# Fitting an antibody Fv to the strand face of LSm8

A binding site on a β-sheet poses an awkward chemical problem. Greasy side chains lie among charged ones and exposed backbone, so a binder has to cover the first without stripping water from the others and leaving them unpaired. The target here is bovine U6 snRNA-associated Sm-like protein LSm8. All structures and binding outcomes below are computed, not measured at the bench.

Target sequence: TSALENYINRTVAVITSDGRMIVGTLKGFDQTINLILDESHERVFSSSQGVEQVVLGLYIVRGDNVAVIGEIDEETDSALDLGNIRAEPLNSVAH

Starting Fv: VH: QVQLVQSGAEVKKPGASVKVSCKASGYDFLFSRMNWVRQAPRQGLEWMGMIVPVLNWTRYAQKFKDRVTMTRDTSTSTVYMELSSLRSEDTAVYYCARLAQPERDGRYSAYWGQGTLVTVSS VL: DIVMTQTPLSLSVTPGQPASISCRSSESLDKGHGNILLYWYLHKPGQPPQLLIYLVSNRASGVPDRFSGSGSGTDFTLKISRVEAEDVGVYYCMQSLKPPRTFGGGTKVEIK

The two are predicted to dock like this:
């Protein structure tokens, strides 16, 4: 089984090639790593404000736009104070 | 130009099955959700389920889960909805729809097929 | 399932007069961050439904500015500032926050 099978129905974070962070529940994937995320949101980082969360709902991530996939530890993540996190937005991944 | 063109009206007897087709053109068929929505006489709109064509991934409303199957043919950009064990209550107009989602400019669009009347009678 | 309740069920309006349609959800559609996934569709006689309003308050392309949407939490409103004959049809709200996607029961608007 692929490593992604173990993450079905778990909360994952996806870093896209254009530098976006999408968080949601992994509901499906295929051989080219197209993903279906449920109850998803984008986390928008800035150097001057806290992390903004933009609701996306059911969201399809193209496999050719996936840079990194990781599981979110719910306990650790729920303890984060996103309103106080400051970071530079990610640049697009060079081709 | 976006088009969703559905198969024609059908008359069925209780217990039979019906399969309605929806041919899509003019937009990103593979990466857009295709929804099926029906409207029975004197009733509102009722969402039945959806398919994501690129993954052949489906989600059905609980009411229809045991009787509905949605499939697609990527070579013809066509989706199908099959409803089995038909009852008189299934008489309705069935629509395929790409419900509201953003375009490249951030504005949202939705597109609906013309509808397919399915009549279930003894 | 999120239940969407529309009021009134029907509305008979003198041409040129305003109309207001209410849509209430059984749970909050506002998660405190970003977009509220609430939409309005119009089903005119003899046509398939068409999108009027997306994300509570944004008009779809080609929709006249006499249509406006507002709301938050569980309460949402569609207003037509001056009803015209072409506005006749059944108006539906729809939520896309949690599956299944659910529509309100509809509000029939007609001219008297």
């Amino acid at each position: 089984t692929s490593a992604l099978e173990n993450y079905i129905n778990r909360t994952v974070a996806v870093i896209t090639s254009d530098g976006r962070m999408i968080v949601g529940t992994l509901k499906g994937f295929d051989q080219t790593i197209n993903l279906i995320l449920d109850e998803s949101h984008e986390r928008v980082f800035s150097s001057s404000q806290g992390v903004e969360q933009v609701v996306l709902g059911l969201y399809i991530v193209r496999g050719d736009n996936v840079a990194v996939i990781g599981e979110i530890d719910e306990e650790t993540d729920s303890a984060l104070d996103l309103g106080n996190i400051r970071a530079e937005p990610l640049n697009s991944v060079a081709h | 130009q976006v088009q969703l063109v559905q198969s024609g009206a059908e008359v069925k007897k209780p217990g039979a099955s019906v399969k309605v087709s929806c041919k899509a053109s003019g937009y990103d068929f593979l990466f857009s959700r295709m929804n099926w929505v029906r409207q029975a006489p004197r009733q509102g709109l009722e969402w039945m389920g959806m398919i994501v064509p690129v993954l052949n991934w489906t989600r059905y409303a609980q009411k229809f889960k045991d009787r509905v199957t949605m499939t697609r043919d990527t070579s013809t950009s066509t989706v199908y909805m099959e409803l089995s064990s038909l009852r008189s209550e299934d008489t309705a107009v069935y629509y395929c729809a790409r419900l509201a989602q953003p375009e490249r400019d951030g504005r949202y669009s939705a597109y609906w097929g013309q509808g397919t009347l399915v009549t279930v009678s003894s | 399932d999120i239940v969407m309740t529309q009021t009134p069920l029907s509305l008979s309006v003198t041409p040129g007069q305003p109309a207001s349609i209410s849509c209430r959800s059984s749970e909050s559609l506002d998660k405190g961050h970003g977009n509220i996934l609430l939409y309005w569709y119009l089903h005119k006689p003899g046509q398939p439904p068409q999108l009027l309003i997306y994300l509570v308050s944004n008009r779809a392309s080609g929709v006249p500015d006499r249509f406006s949407g507002s709301g938050s939490g569980t309460d949402f409103t569609l207003k037509i500032s001056r009803v015209e004959a072409e506005d006749v049809g059944v108006y539906y709200c729809m939520q896309s926050l949690k599956p299944p996607r659910t529509f309100g029961g509809g509000t029939k608007v007609e001219i008297k």

Numbering is sequential along each chain and follows no antibody scheme. Binder residues carry a VH or VL tag, and untagged ones belong to the target.

## CDR-H2 and the light-chain loops

The first mutant has isoleucine in place of VH Val52, lysine in place of VL Gly34 and lysine in place of VL Asn58. The valine rests on target Ile36 and Ile60, the glycine grazes target Gln53 and Val54, and the asparagine has no lasting contact. Given these mutations, the mutant is expected to roughly equal the starting design in binding, and none is kept.

The isoleucine covers the same pair. VL Lys34 forms a salt bridge with Glu52, lies against Val54 and pairs its backbone with Gln53, while VL Lys58 stays unengaged. The extra contacts bring no clear gain, for reasons they do not reveal.

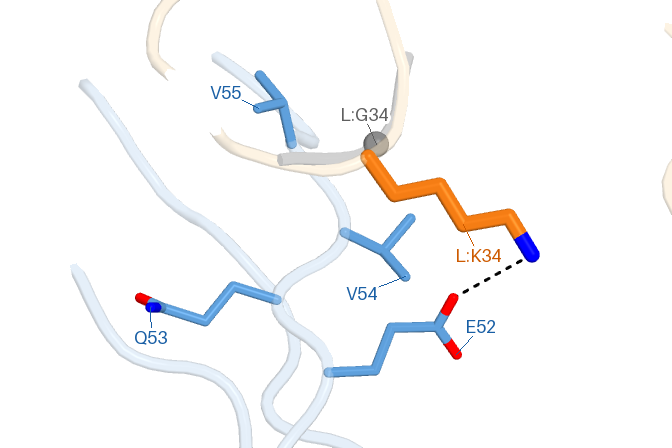
Lysine in place of VL Gly34, with the old residue gray, the new one orange, and target Glu52, Gln53, Val54 and Val55 blue. Each close-up shows one of several predicted models, with close polar atoms joined by dashes; some don't hold up in repeat predictions, and the text doesn't count them.

Next come glycine in place of VL His33, which leans on Gln53, and phenylalanine in place of VL Pro99, which has no steady partner. The pair seems to enhance predicted affinity, and this becomes the best design so far.

VL Phe99 reaches from CDR-L3 to Asp38 and Leu58, VL Gly33 only brushes the target, and VL Asn35 settles onto Val55. Burying more of Leu58 may help, as may a more flexible CDR-L1, but the two mutations are not tested apart.

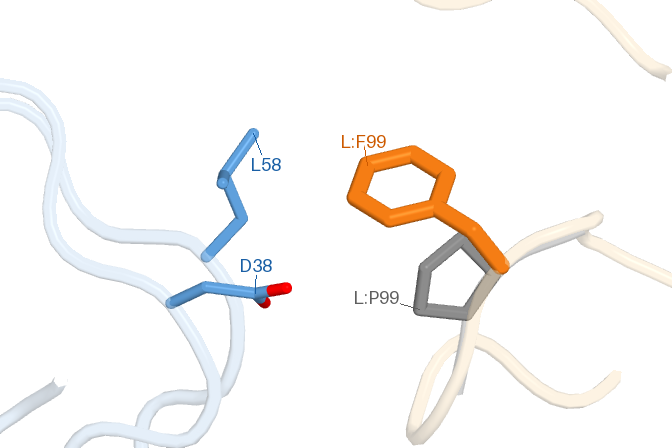
Phenylalanine in place of VL Pro99, with target Asp38 and Leu58.

## The heavy-chain loops around Asp30 and Asn34

This mutant carries tryptophan in place of VH Asp28, serine in place of VH Arg33 and tyrosine in place of VH Leu55. The aspartate pairs with Arg62, the arginine lies on Leu58 and hydrogen bonds to its backbone, and the leucine nestles among Phe29, Asp30, Asn34 and Ile36. When binding is assessed, the mutant is predicted to hold about as strongly as the best design so far, which stays.

The Fv, however, docks differently. VH Trp28 meets Tyr7 and Ile69 through Glu71, VH Ser33 hydrogen bonds to Glu75 and Thr76, and VH Tyr55 finds a hydrophobic patch including Met21, Phe45 and Leu80. The tie therefore says little about how these residues suit the original site.

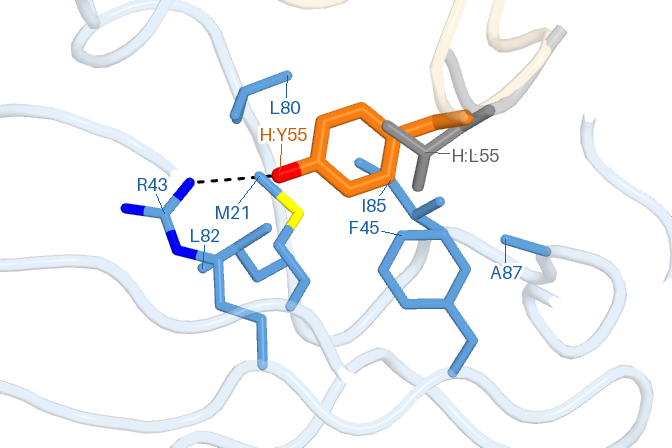
Tyrosine in place of VH Leu55, with the old binder laid onto the new pose near target Met21, Arg43, Phe45, Leu80, Leu82 and Ile85.

Now take tyrosine in place of VH Val54, a CDR-H2 residue that skims Asp30 and Asn34. Basically, this pushes predicted binding far downward, and the valine stays. No reliable pose emerges, so it is only a guess that the ring is too bulky for this turn of the loop.

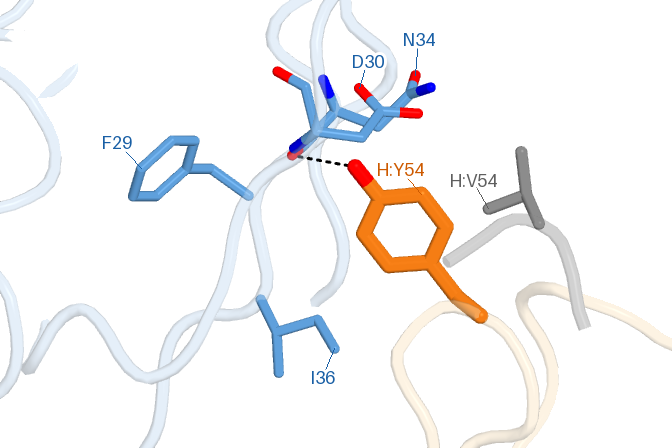
Tyrosine in place of VH Val54, with target Phe29, Asp30, Asn34 and Ile36.

## Around Leu58 and Arg62

In CDR-L3, valine goes in place of VL Arg101, which only just reaches Leu58. In summary, the direction of predicted binding is upward, and the mutation is carried forward.

The valine has no steady target contact. Elsewhere VL Asn35 gains target Val54, while VH Arg33 loses its hydrogen bond, VH Met50 leaves Leu58 and VL Phe99 leaves Asp38. These contacts do not explain the improvement.

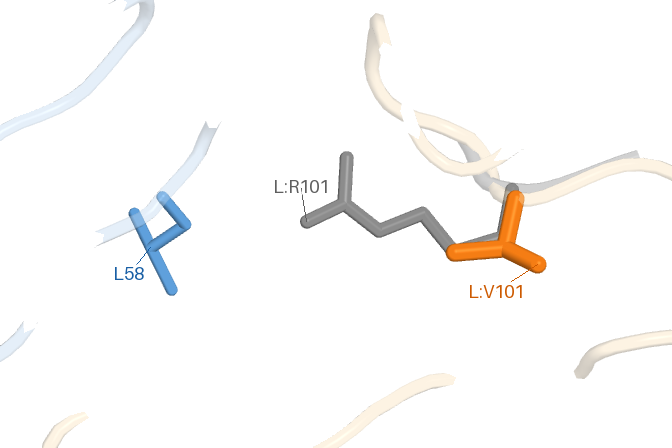
Valine in place of VL Arg101, with target Leu58.

In CDR-H1, aspartate goes in place of VH Phe31, whose ring lies against Asn34 and Arg62. Given this mutation, the Fv is expected to fall far short of the best design so far in binding, so it is dropped.

The aspartate makes a salt bridge with Arg62 but leaves Asn34, and VH Asp28 loses its own bridge, although VH Arg33 regains its hydrogen bond. The likely result is that one ion pair merely replaces another while the aromatic cover disappears.

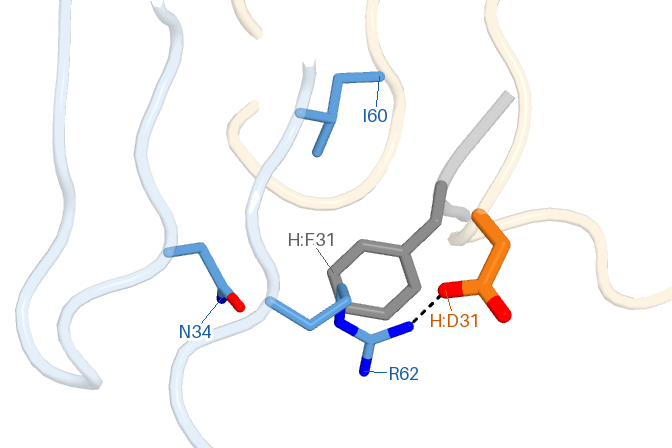
Aspartate in place of VH Phe31, with target Asn34, Ile60 and Arg62.

## CDR-L1 along the Val55 strand

VL Asn35 sits on target Val54 and Val55 and hydrogen bonds to the latter's backbone. Glycine in place of VL Asn35 seems to leave predicted affinity intact, and the asparagine is retained.

The glycine hardly reaches Val55, but neighbouring VL Gly34 now makes a backbone hydrogen bond to it. That substitute bond may offset the missing side chain.

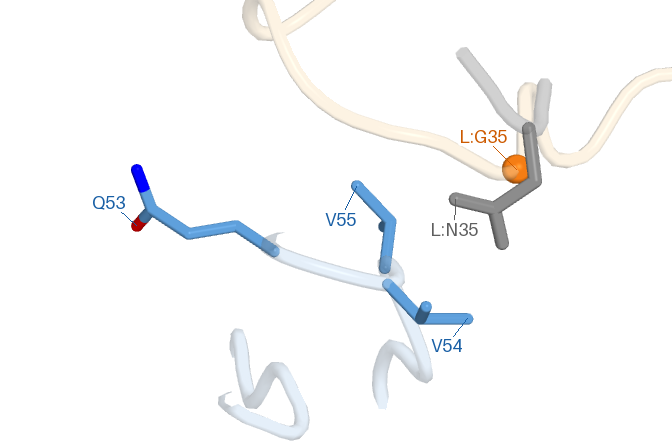
Glycine in place of VL Asn35, with target Gln53, Val54 and Val55.

Another mutant combines isoleucine in place of the same VL Asn35 with glutamate in place of VH Asp28, the partner of Arg62. Assessed for binding, it is predicted to hold less strongly than the best design so far and is set aside.

The glutamate keeps the salt bridge, and the isoleucine covers both valines, but the hydrogen bond to Val55 is gone. An unpaired strand backbone is a plausible cost, though the longer acid could share the blame.

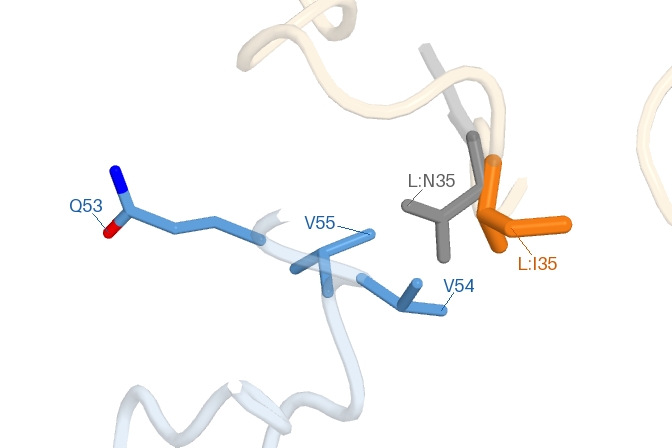
Isoleucine in place of VL Asn35, with target Gln53, Val54 and Val55.

## CDR-H2 over Ile36

Consider asparagine in place of VH Leu55, which touches Phe29, Asp30, Asn34 and Ile36. Basically, the mutation drives computed binding sharply downward and is not kept.

Only the contact with Asp30 survives. Asparagine is close to leucine in size, so the probable trouble is a polar amide where Phe29 and Ile36 favor hydrocarbon.

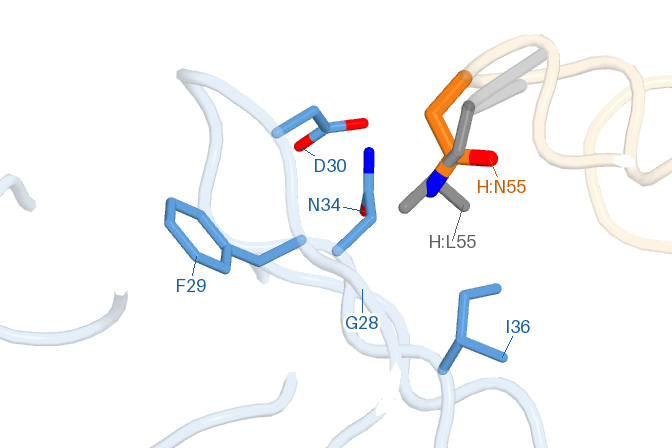
Asparagine in place of VH Leu55, with target Phe29, Asp30, Asn34 and Ile36.

Two residues along, phenylalanine goes in place of VH Trp57, which covers Lys27, Ile36 and Leu58 and hydrogen bonds to the Lys27 backbone. In short, the direction of modelled binding is downward, and tryptophan remains.

The smaller ring still meets Lys27 and Ile36 but misses Leu58. It also lacks the indole NH, and losing that backbone bond probably matters.

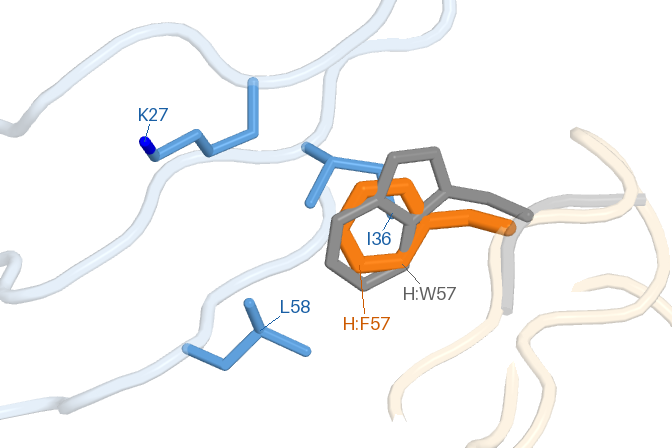
Phenylalanine in place of VH Trp57, with target Lys27, Ile36 and Leu58.

## Asp38, Glu39 and Leu58

Three mutations come together here: glutamate in place of VH Arg33, tyrosine in place of VL Leu97 and valine in place of VL Phe99. The arginine and phenylalanine both rest on Leu58, while the leucine grazes Val55 and Gly57. Given all three, the mutant is expected to surpass the best design so far in binding, and it takes over.

VL Tyr97 lies against Glu39 and Val55 and hydrogen bonds to the Glu39 backbone. VL Val99 touches Asp38 and Leu58, bonding to Asp38 through its own backbone, and VH Glu33 stays on Leu58. VH Met50, VL Leu37 and VL Lys98 pick up Leu58, Leu56 and Glu39 respectively, while VH Arg59 loses its salt bridge with Asp38. A closer seating of CDR-L3 is a reasonable explanation, but no single mutation can claim the credit.

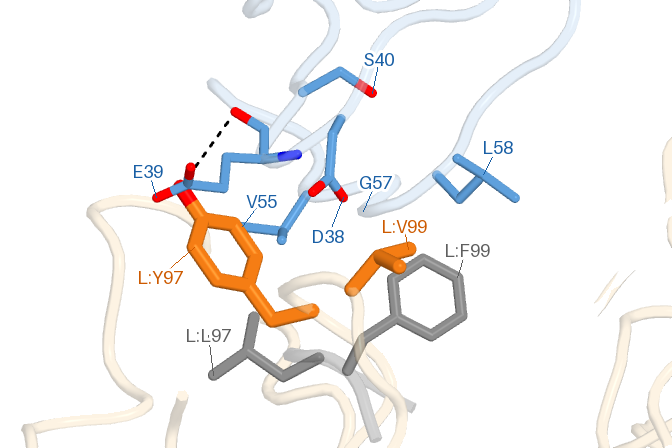
Tyrosine in place of VL Leu97 and valine in place of VL Phe99, with target Asp38, Glu39, Val55 and Leu58.

## CDR-H2 along the Lys27 strand

VH Val54 still makes only glancing contact with Asp30 and Asn34. Lysine in place of VH Val54 seems to leave computed affinity about where it is, and is not adopted.

The lysine touches the same pair just as lightly, with no salt bridge to Asp30. Its flexible chain can presumably turn toward solvent in a way that a tyrosine ring cannot.

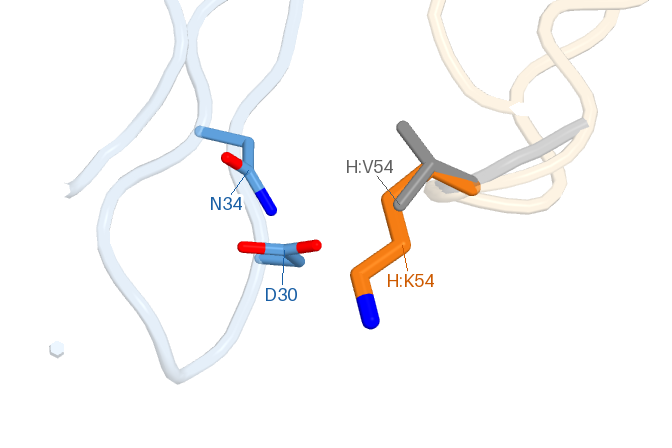
Lysine in place of VH Val54, with target Asp30 and Asn34.

Phenylalanine in place of VH Trp57 returns in the current background, where the indole covers Lys27 and Ile36 and still bonds to the Lys27 backbone. The mutant is predicted to bind less strongly than the best design so far, and is dropped.

The ring touches Lys27, Gly28 and Ile36 without the hydrogen bond. VH Glu33 and VH Met50 also slip off Leu58, and VL Val99 loses its bond to Asp38. The missing indole bond is common to both backgrounds, which suggests that it helps position the Fv.

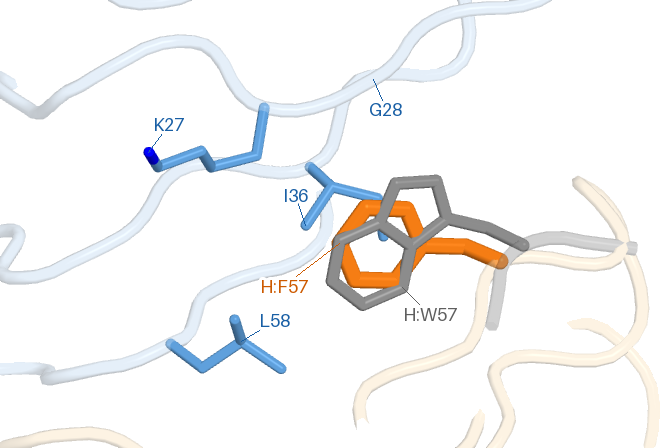
Phenylalanine in place of VH Trp57, with target Lys27, Gly28, Ile36 and Leu58.

Tyrosine in place of VH Leu55 now comes alone, with the leucine still set among Phe29, Asp30, Asn34 and Ile36. Basically, it sends predicted binding steeply downward, and leucine stays.

The mutant has no trustworthy pose. The ring may not fit this spot, which would agree with the different docking of the earlier mutant that carries it.

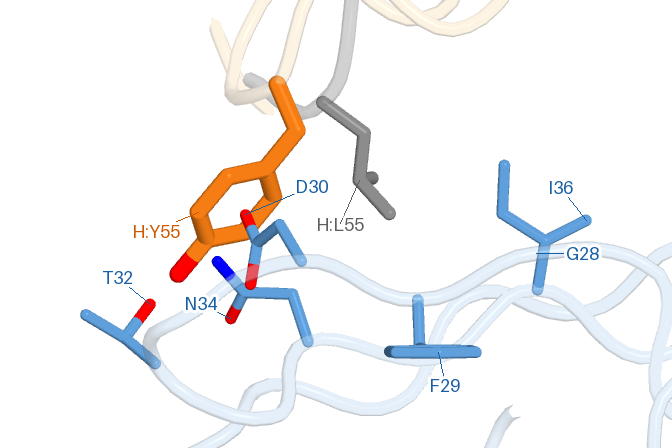
Tyrosine in place of VH Leu55, laid onto the earlier design's pose near target Phe29, Asp30, Asn34 and Ile36.

Then there is glycine in place of VH Arg59, which by now only brushes Lys27. In summary, predicted binding moves in neither direction, and the design is unchanged. The glycine has no lasting contact, so the arginine apparently contributes little in this background.

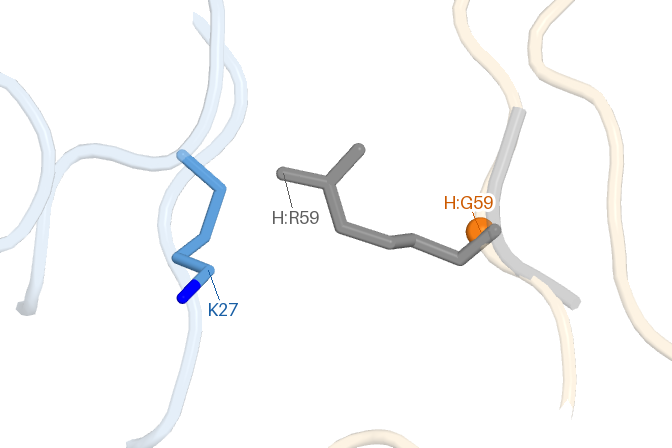
Glycine in place of VH Arg59, with target Lys27.

## The charged rim at Arg62, Glu52 and Asp30

This mutant has serine in place of VH Asp28, which pairs with Arg62, and serine in place of VL Gly34, which skims Gln53. Given both, it is expected to about match the best design so far in binding, and neither is kept.

VH Ser28 lets go of the target, and Asn34 trades contact with VH Phe31 for VH Val54. VL Ser34 hydrogen bonds to Glu52 and the Gln53 backbone. A loss and a gain may cancel, or both may be small.

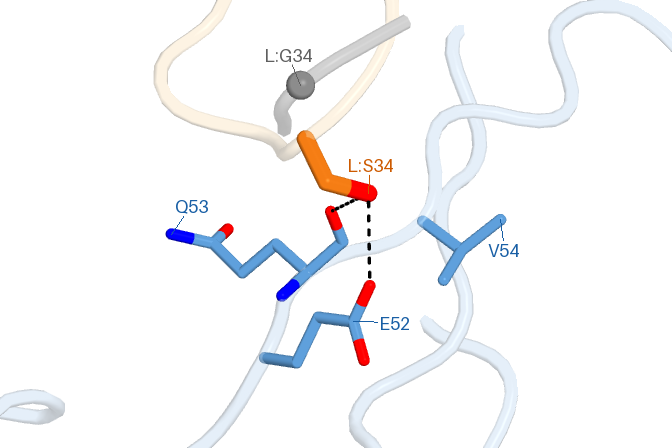
Serine in place of VL Gly34, with target Glu52, Gln53 and Val54.

Beside Asp30, tyrosine in place of VH Val54 is paired with isoleucine in place of VH Leu55. The valine grazes Asp30 and Asn34, and the leucine presses on those two plus Phe29 and Ile36. The pair seems to diminish predicted affinity greatly and is rejected.

The tyrosine rests on Asp30, while the isoleucine keeps Asp30 and Ile36 but loses Phe29 and Asn34. Its branching may fit poorly, but the tyrosine alone is already predicted to be very costly, so the isoleucine's share is unknown.

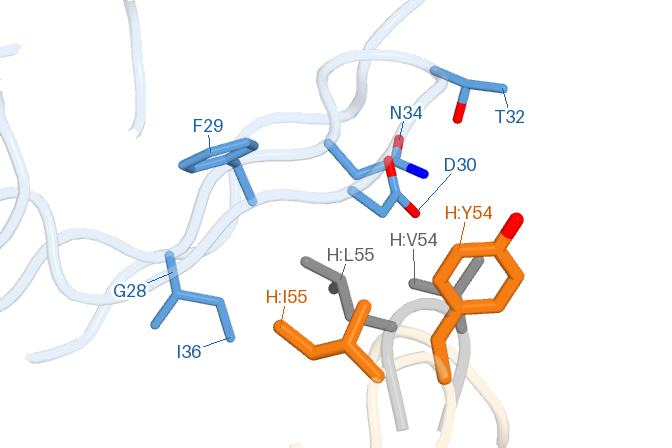
Isoleucine in place of VH Leu55 and tyrosine in place of VH Val54, with target Phe29, Asp30, Asn34 and Ile36.

## The whole interface

The best design overall has glutamate in place of VH Arg33, glycine in place of VL His33, tyrosine in place of VL Leu97, and valine in place of both VL Pro99 and VL Arg101. It is predicted to bind far better than the start, with a confidently modelled interface.

Its sequence: VH: QVQLVQSGAEVKKPGASVKVSCKASGYDFLFSEMNWVRQAPRQGLEWMGMIVPVLNWTRYAQKFKDRVTMTRDTSTSTVYMELSSLRSEDTAVYYCARLAQPERDGRYSAYWGQGTLVTVSS VL: DIVMTQTPLSLSVTPGQPASISCRSSESLDKGGGNILLYWYLHKPGQPPQLLIYLVSNRASGVPDRFSGSGSGTDFTLKISRVEAEDVGVYYCMQSYKVPVTFGGGTKVEIK

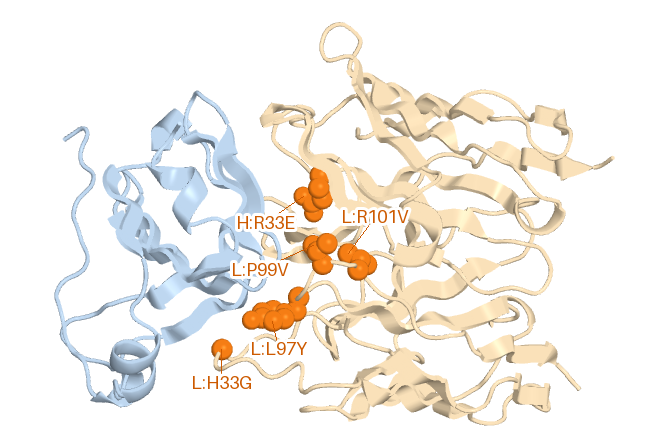
The final complex, with the target pale blue, the binder pale orange and side chains that differ from the start as orange spheres.

On the heavy chain, the predictions favor leucine at VH 55 against Phe29 and Ile36, tryptophan at VH 57 bonded to the Lys27 backbone, and phenylalanine at VH 31 beside Arg62. On the light chain, they favor tyrosine at VL 97 and valine at VL 99 along Asp38 and Glu39, tested together with glutamate at VH 33. They also prefer valine to arginine at VL 101, and appear to favor a CDR-L1 that hydrogen bonds to the Val55 backbone.

They argue against asparagine or tyrosine at VH 55, tyrosine at VH 54, phenylalanine at VH 57 and aspartate at VH 31. New salt bridges at the rim come with no predicted gain in these mutants. What this face seems to favor is well-fitted hydrophobic cover, held in register by hydrogen bonds to its backbone.